The target is the sulfate transporter/antisigma-factor antagonist STAS from Hirschia.

Target sequence: MVEELATPQLEKIIQLESRLTGRAVDSLHLFLLEKSGTDDPILIDASEVTLIDTTAIQVLLSAEKECISREKQFQNNNMSSDFIGAMTTLGLANVVDRWRDGNV

Starting binder sequence: PEEIRKEFDKFYEKYKEKVDKVKTKEEARKLLEELIEELTDILAKLFAMPKEEKNEETVELQRYIADMSDELKKELLAKIS

All structures and binding outcomes here are computed predictions, not measurements.

## Step 1

In the binder, Ala48 grazes the target's Glu66, Lys54 hydrogen-bonds to its Ser36 and Leu33 backbone, and Leu77 rests on its Leu90. What does Ala48Tyr/Lys54Arg/Leu77Ser do?

It is computed to be strongly unfavorable, and the starting binder remains the working design. No reliable binding pose emerges. Tyrosine may crowd the interface and serine may give up a hydrophobic contact, but the effects cannot be separated.

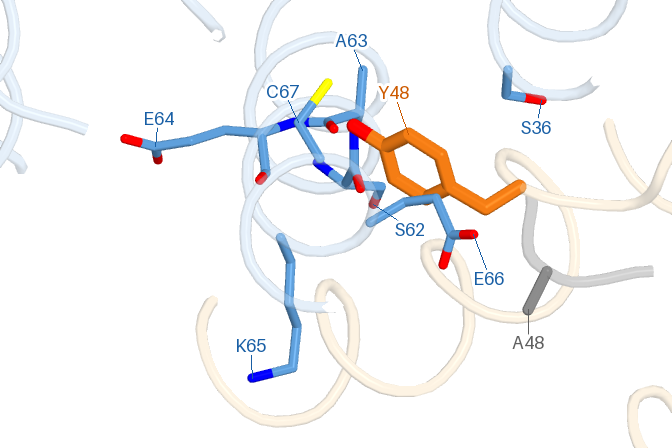
Ala48Tyr laid onto the earlier design's pose near target Ser62, Lys65 and Glu66, with the old side chain gray, the new one orange and target residues blue. Each close-up shows one of several predicted models, with close polar atoms joined by dashes; only those that persist from model to model count as bonds in the text.

## Step 2

The binder's Leu32 and Leu77 flank target Leu90, while its Leu39 lies against target Gln58. How does Leu32Val/Leu39Asn/Leu77Met fare?

The set is computed to be unfavorable and is dropped. Asn39 gains a hydrogen bond to Gln58, but Val32 hardly reaches Leu90 and Met77 only brushes target Thr89. The new bond probably cannot repay the lost hydrophobic cover.

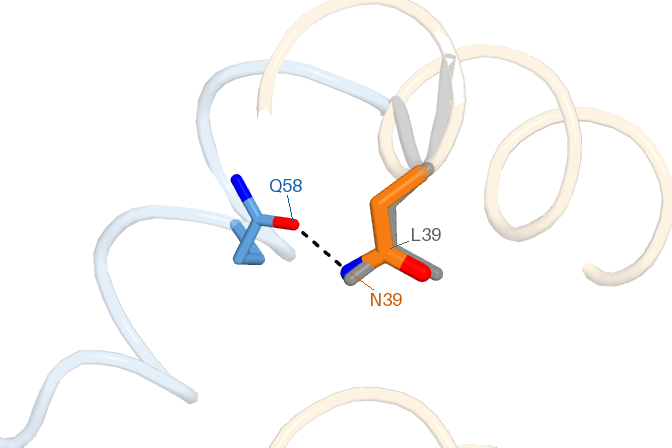
Leu39Asn beside target Gln58.

## Step 3

Binder Ala44 sits against target Lys65, Lys54 bonds to target Leu33 and Ser36, and Lys73 skims target Thr54 and Gln58. What follows from Ala44Asp/Lys54Val/Lys73Asn?

These replacements are computed to be strongly unfavorable, leaving no dependable pose. Valine cannot make lysine's side-chain hydrogen bonds, and aspartate may be costly to bury even near a lysine, though neither is tested alone.

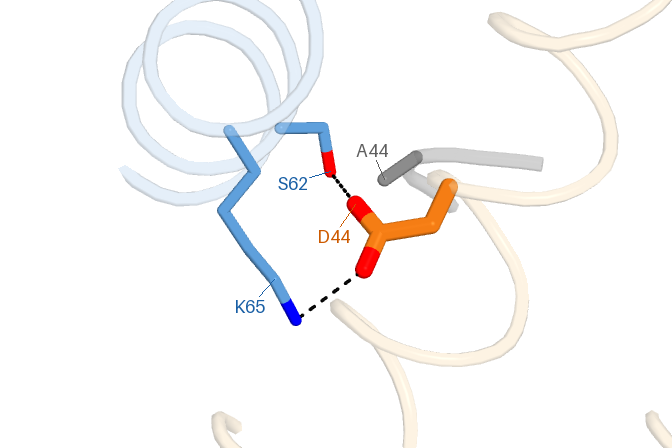
Ala44Asp near target Ser62 and Lys65.

## Step 4

Binder Leu39 touches target Gln58, Thr40 hydrogen-bonds to that glutamine and packs against Leu61, Ser62 and Lys65, and Leu46 grazes target Leu33. What is the effect of Leu39Thr/Thr40Val/Leu46Phe?

The result is computed to be unfavorable. Thr39 and Phe46 add no new partners, while Val40 loses the Gln58 bond and the Lys65 contact. Binder Lys54 also loses its bond to Leu33. Valine matches threonine's shape but lacks its hydroxyl, which may explain part of the decline.

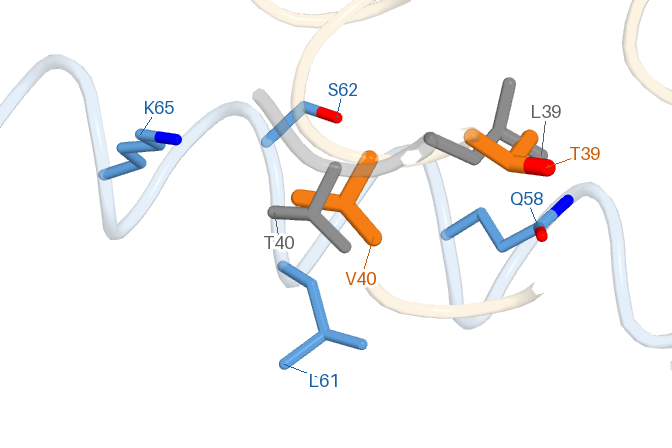
Thr40Val and Leu39Thr with target Gln58, Leu61, Ser62 and Lys65.

## Step 5

Back in the starting binder, Ala48 only just reaches target Glu66. How does Ala48Ile compare?

This replacement is computed to be unfavorable. Ile48 merely brushes target Glu66 and Arg70, so the contacts explain little. A larger hydrophobic group may be poorly suited to this charged edge.

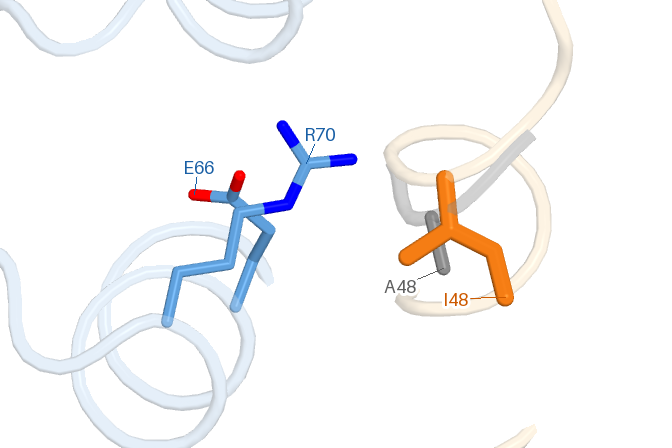
Ala48Ile near target Glu66 and Arg70.

## Step 6

Ile36, on the binder's second helix, packs against target Leu90. What happens with Ile36Trp?

It is computed to be strongly favorable, and the variant becomes the working design. Trp36 spreads across target Ile57, Gln58, Leu61, Leu90 and Leu92 and hydrogen-bonds to the Leu90 backbone. The broad indole ring likely fills a hydrophobic patch that isoleucine only bordered, outweighing losses such as binder Leu32's contact with Leu90.

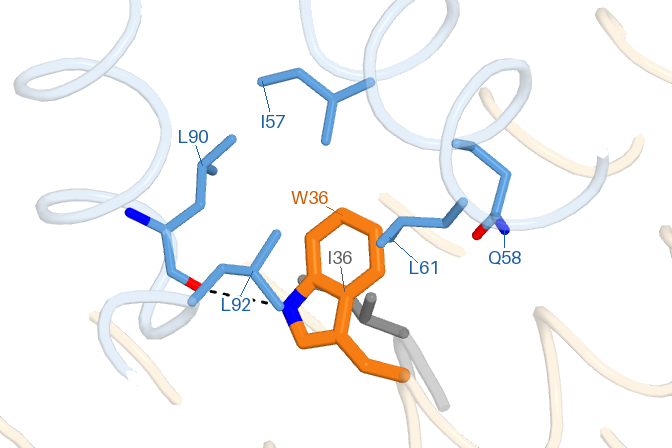
Ile36Trp among target Ile57, Gln58, Leu61, Leu90 and Leu92.

## Step 7

Binder Trp36 now covers that patch, Val59 touches target Asp26, His29 and Leu30, and Arg63 forms a salt bridge with Asp26. Where does Trp36Met/Val59Tyr/Arg63His lead?

The combination is computed to be strongly unfavorable, so Trp36 stays. Met36 keeps only Gln58, Tyr59 keeps only Leu30, and His63 touches Asp26 without a salt bridge. Lost packing and lost charge pairing could both contribute.

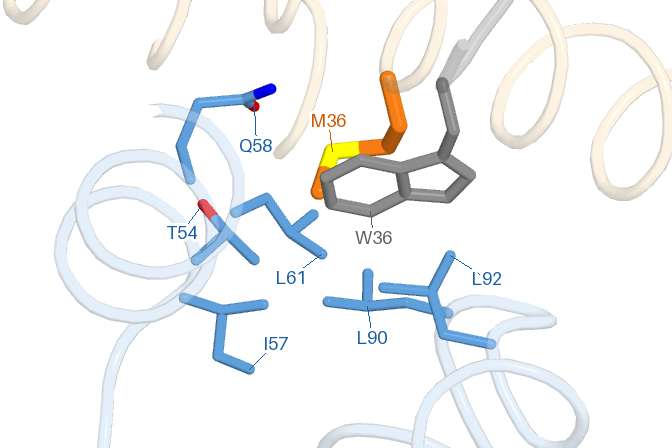
Trp36Met with target Gln58, Leu61, Leu90 and Leu92.

## Step 8

Asn55, in a binder loop, makes glancing contact with target Leu30. What comes of Asn55Gln?

The longer amide is computed to be unfavorable. Gln55 settles against target Leu33, while binder Lys54 loses its packing there and its hydrogen bond to target Ser36. The glutamine seems to displace a more useful neighbor.

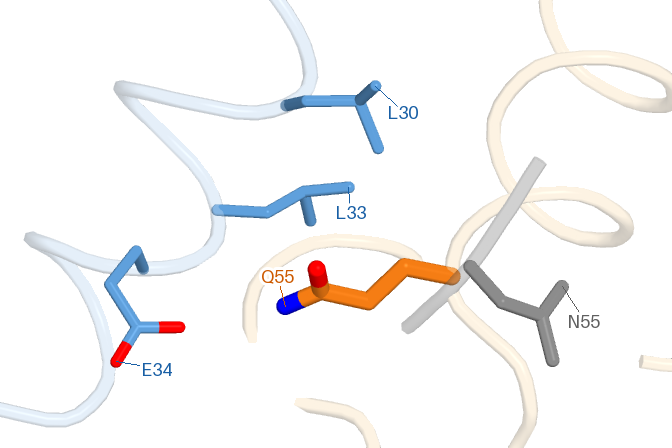
Asn55Gln near target Leu30, Leu33 and Glu34.

## Step 9

Binder Thr40 bonds to target Gln58 and touches Leu61 and Lys65, Asp41 forms a salt bridge with that lysine, and Leu77 meets target Leu90. How does Thr40Tyr/Asp41Leu/Leu77Trp turn out?

No convincing pose is found, and the trio is computed to be strongly unfavorable. Tyrosine may be too large for threonine's enclosed site, but the removed charge and the bulk at 77 are also suspects.

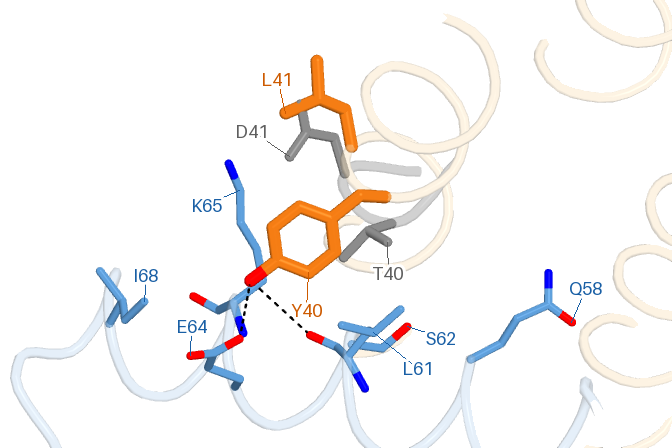
Thr40Tyr and Asp41Leu near target Gln58, Leu61, Ser62 and Lys65.

## Step 10

The binder's Glu37 also forms a salt bridge with target Lys65. What does Glu37Trp bring?

On its own, it is computed to be strongly unfavorable. Trp37 packs against target Leu61 and Leu92, but the salt bridge disappears and binder Trp36 loses its bond to the Leu90 backbone. Besides removing a useful charge, the new ring may compete with its neighbor for the same patch.

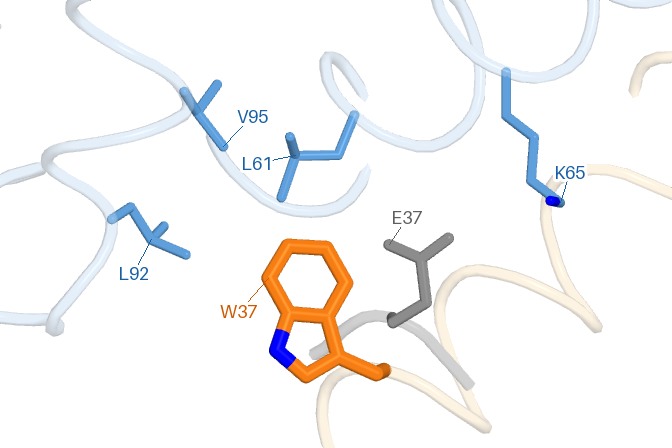
Glu37Trp with target Leu61, Lys65, Leu92 and Val95.

## Step 11

Binder Val22 has no lasting target contact, Trp36 covers the patch around target Leu90, and Ala66 touches target Thr55. What is the outcome of Val22Ala/Trp36Ile/Ala66Leu?

Together they are computed to be favorable, and all three enter the working design. Ala22 stays off the interface, Ile36 retreats to Leu90 alone, and binder Leu32 regains that leucine. Leu66 reaches target His29, Thr55 and Val59, plausibly filling space that alanine left empty. Since isoleucine trailed tryptophan in step 6, Leu66 is a likely contributor, though it is not separated from the other replacements.

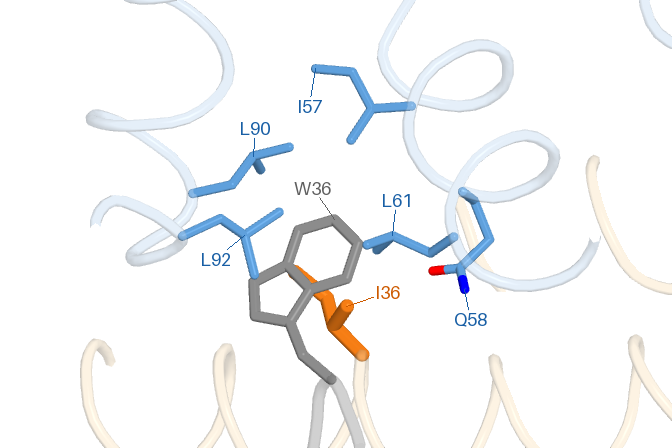
Trp36Ile among target Ile57, Gln58, Leu61, Leu90 and Leu92.

## Step 12

Binder Asp41 pairs with target Lys65, Ala44 packs against that lysine, and binder Val59 touches target Leu30. How does Asp41Gln/Ala44Gln/Val59Glu compare?

The exchange is computed to be about neutral and is not kept. Gln41 gives up the salt bridge, Gln44 hydrogen-bonds to target Glu66 and Ser69, and Glu59 touches target Leu30 and Leu33. Binder Leu43 loses packing, so gains and losses may cancel.

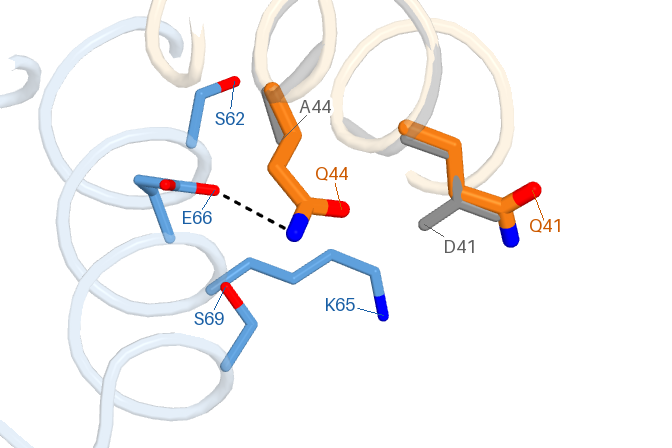
Ala44Gln and Asp41Gln with target Ser62, Lys65, Glu66 and Ser69.

## Step 13

Lys14 and Asp20, on the binder's first helix, make no persistent target contact, and its loop residue Lys51 rests on target Thr38. What results from Lys14Arg/Asp20Ala/Lys51Ala?

Their effect is computed to be roughly neutral, leaving the working design as it is. Arg14 and Ala20 stay clear of the target, and Ala51 just grazes target Gly37. These sites probably contribute little.

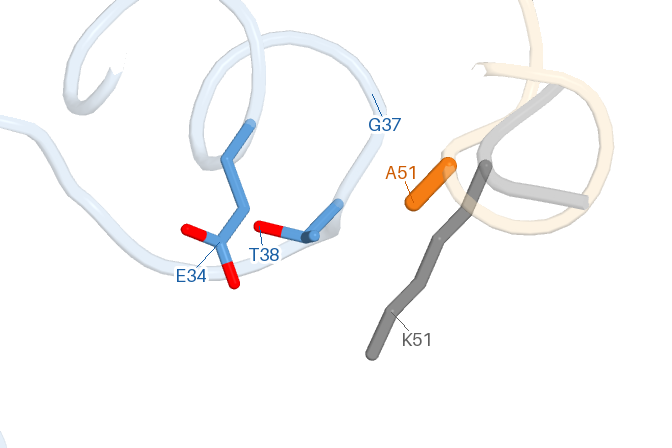
Lys51Ala near target Glu34, Gly37 and Thr38.

## Step 14

Binder Glu33 touches target Gly91, Gln62 bonds to the target's His29 backbone and packs on Leu33, and Leu66 meets target His29, Thr55 and Val59. What does Glu33Ile/Gln62Val/Leu66Gly do?

This set is computed to be strongly unfavorable. Ile33 still touches Gly91, but Val62 loses the hydrogen bond and Leu33, and Gly66 scarcely reaches Thr55. The binder's third helix likely loses much of its grip, and glycine may also destabilize it.

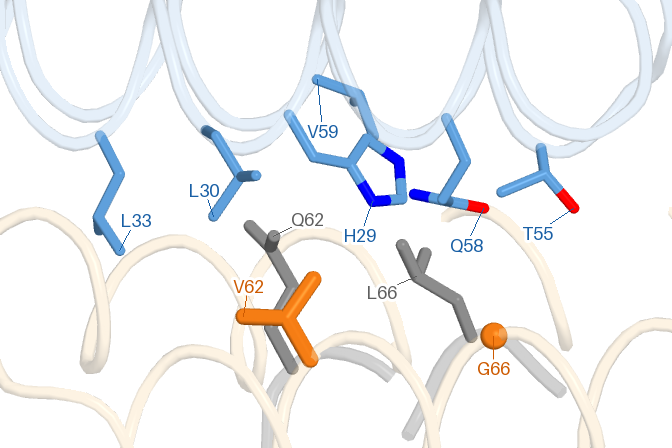
Gln62Val and Leu66Gly facing target His29, Leu33, Thr55 and Val59.

## Step 15

Binder Lys74 has no regular partner on the target. What about Lys74Gln?

It is computed to be essentially neutral and is set aside. Gln74 only skims target Thr54, probably too lightly to matter.

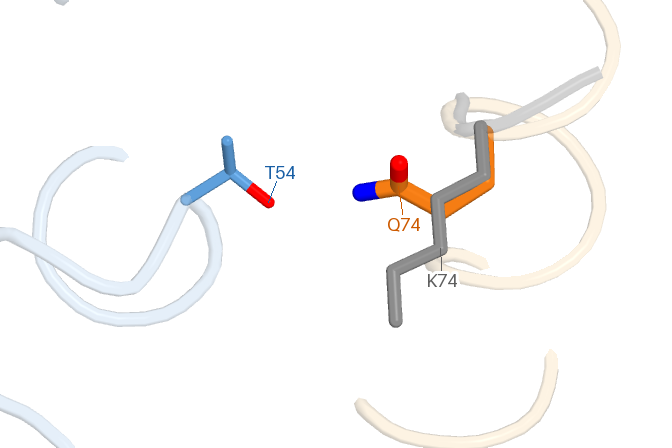
Lys74Gln near target Thr54.

## Step 16

Binder Leu43 packs against target Val59 and Ser62, Ala44 against target Lys65, and Leu77 against target Leu90. How does Leu43Glu/Ala44Gln/Leu77Phe fare?

The variant is computed to be strongly unfavorable. Gln44 bonds to target Glu66 and Phe77 adds target Thr54, but Glu43 only brushes target His29 and Ser62, and binder Phe47 loses target Val59. Gln44 appeared in the neutral step 12, so a charge in leucine's hydrophobic site is a likelier cause, though Phe77 cannot be excluded.

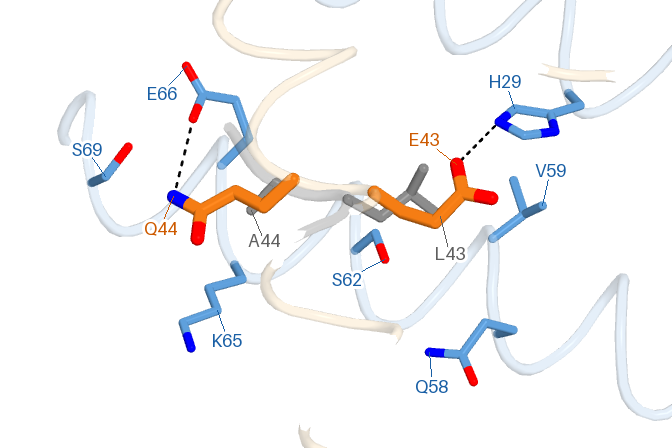
Ala44Gln and Leu43Glu with target Val59, Ser62, Lys65 and Glu66.

## Step 17

Binder Phe47 nestles among target Leu32, Leu33, Ser36, Val59, Ser62, Ala63 and Glu66, while Thr40 bonds to target Gln58 and Gln62 to the target's His29 backbone. What happens with Thr40Trp/Phe47Gln/Gln62Asn?

These replacements are computed to be strongly unfavorable, with no trustworthy pose. Glutamine probably fills phenylalanine's pocket poorly, tryptophan may crowd position 40, and asparagine may fall short of His29. Their shares are unknown.

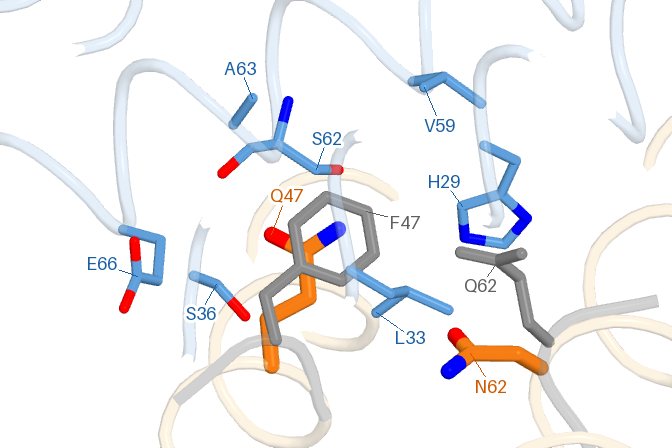
Phe47Gln and Gln62Asn with target His29, Leu33, Val59 and Ala63.

## Step 18

Binder Lys51 lies against target Thr38. What is the effect of Lys51Ser?

The swap is computed to be about neutral and is not adopted. Ser51 trades that contact for a hydrogen bond to the target's Gly37 backbone. As step 13 suggested, this loop position seems tolerant.

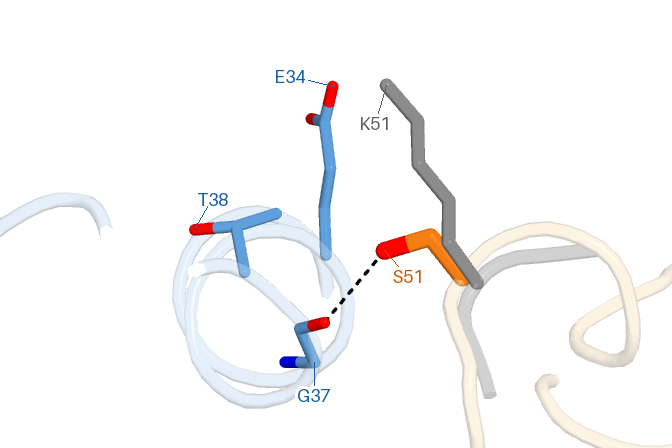
Lys51Ser near target Glu34, Gly37 and Thr38.

## Step 19

Glu56, on the binder's third helix, makes no sustained target contact. How does Glu56Gln compare?

Removing the charge is computed to be close to neutral, presumably because Gln56 also stays away from the target. The working design is unchanged.

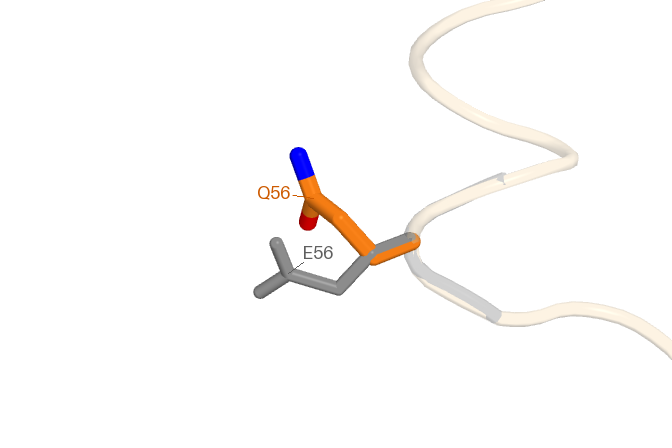
Glu56Gln, with no target residue close enough to be drawn.

## What the predictions favor

The best design comes from step 11 and differs from the start by Val22Ala/Ala66Leu. It is computed to be strongly favorable relative to the starting binder, with a confidently predicted interface.

Final binder sequence: PEEIRKEFDKFYEKYKEKVDKAKTKEEARKLLEELIEELTDILAKLFAMPKEEKNEETVELQRYILDMSDELKKELLAKIS

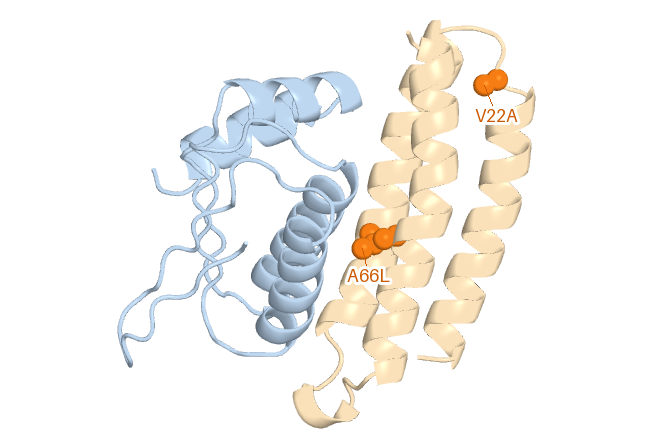
The final complex, with the target pale blue, the binder pale orange and side chains that differ from the start as orange spheres.

The predictions favor hydrophobic side chains from the binder's second and third helices, though many positions were tested only in combination. Binder Phe47 fills the pocket by target Leu32, Leu33 and Ala63, Leu43 covers target Val59, and Leu66 bridges target His29, Thr55 and Val59. Binder Leu32, Ile36 and Leu77 surround target Leu90. Tryptophan at 36 was strongly favored with Ala66 but was never tried with Leu66.

Around this core, the models favor a small hydroxyl-bearing residue at binder position 40 for target Gln58, an acid at 37 near target Lys65, and Lys54 and Gln62 to bond with the target's Leu33 and His29 backbone. Binder positions 51, 56 and 74 appear tolerant.

The predictions argue against bulky rings at 37 or 40, larger residues at 48 or 55, charged or polar residues at 43 or 47, and glycine at 66. An added contact is not expected to help if it displaces a better one.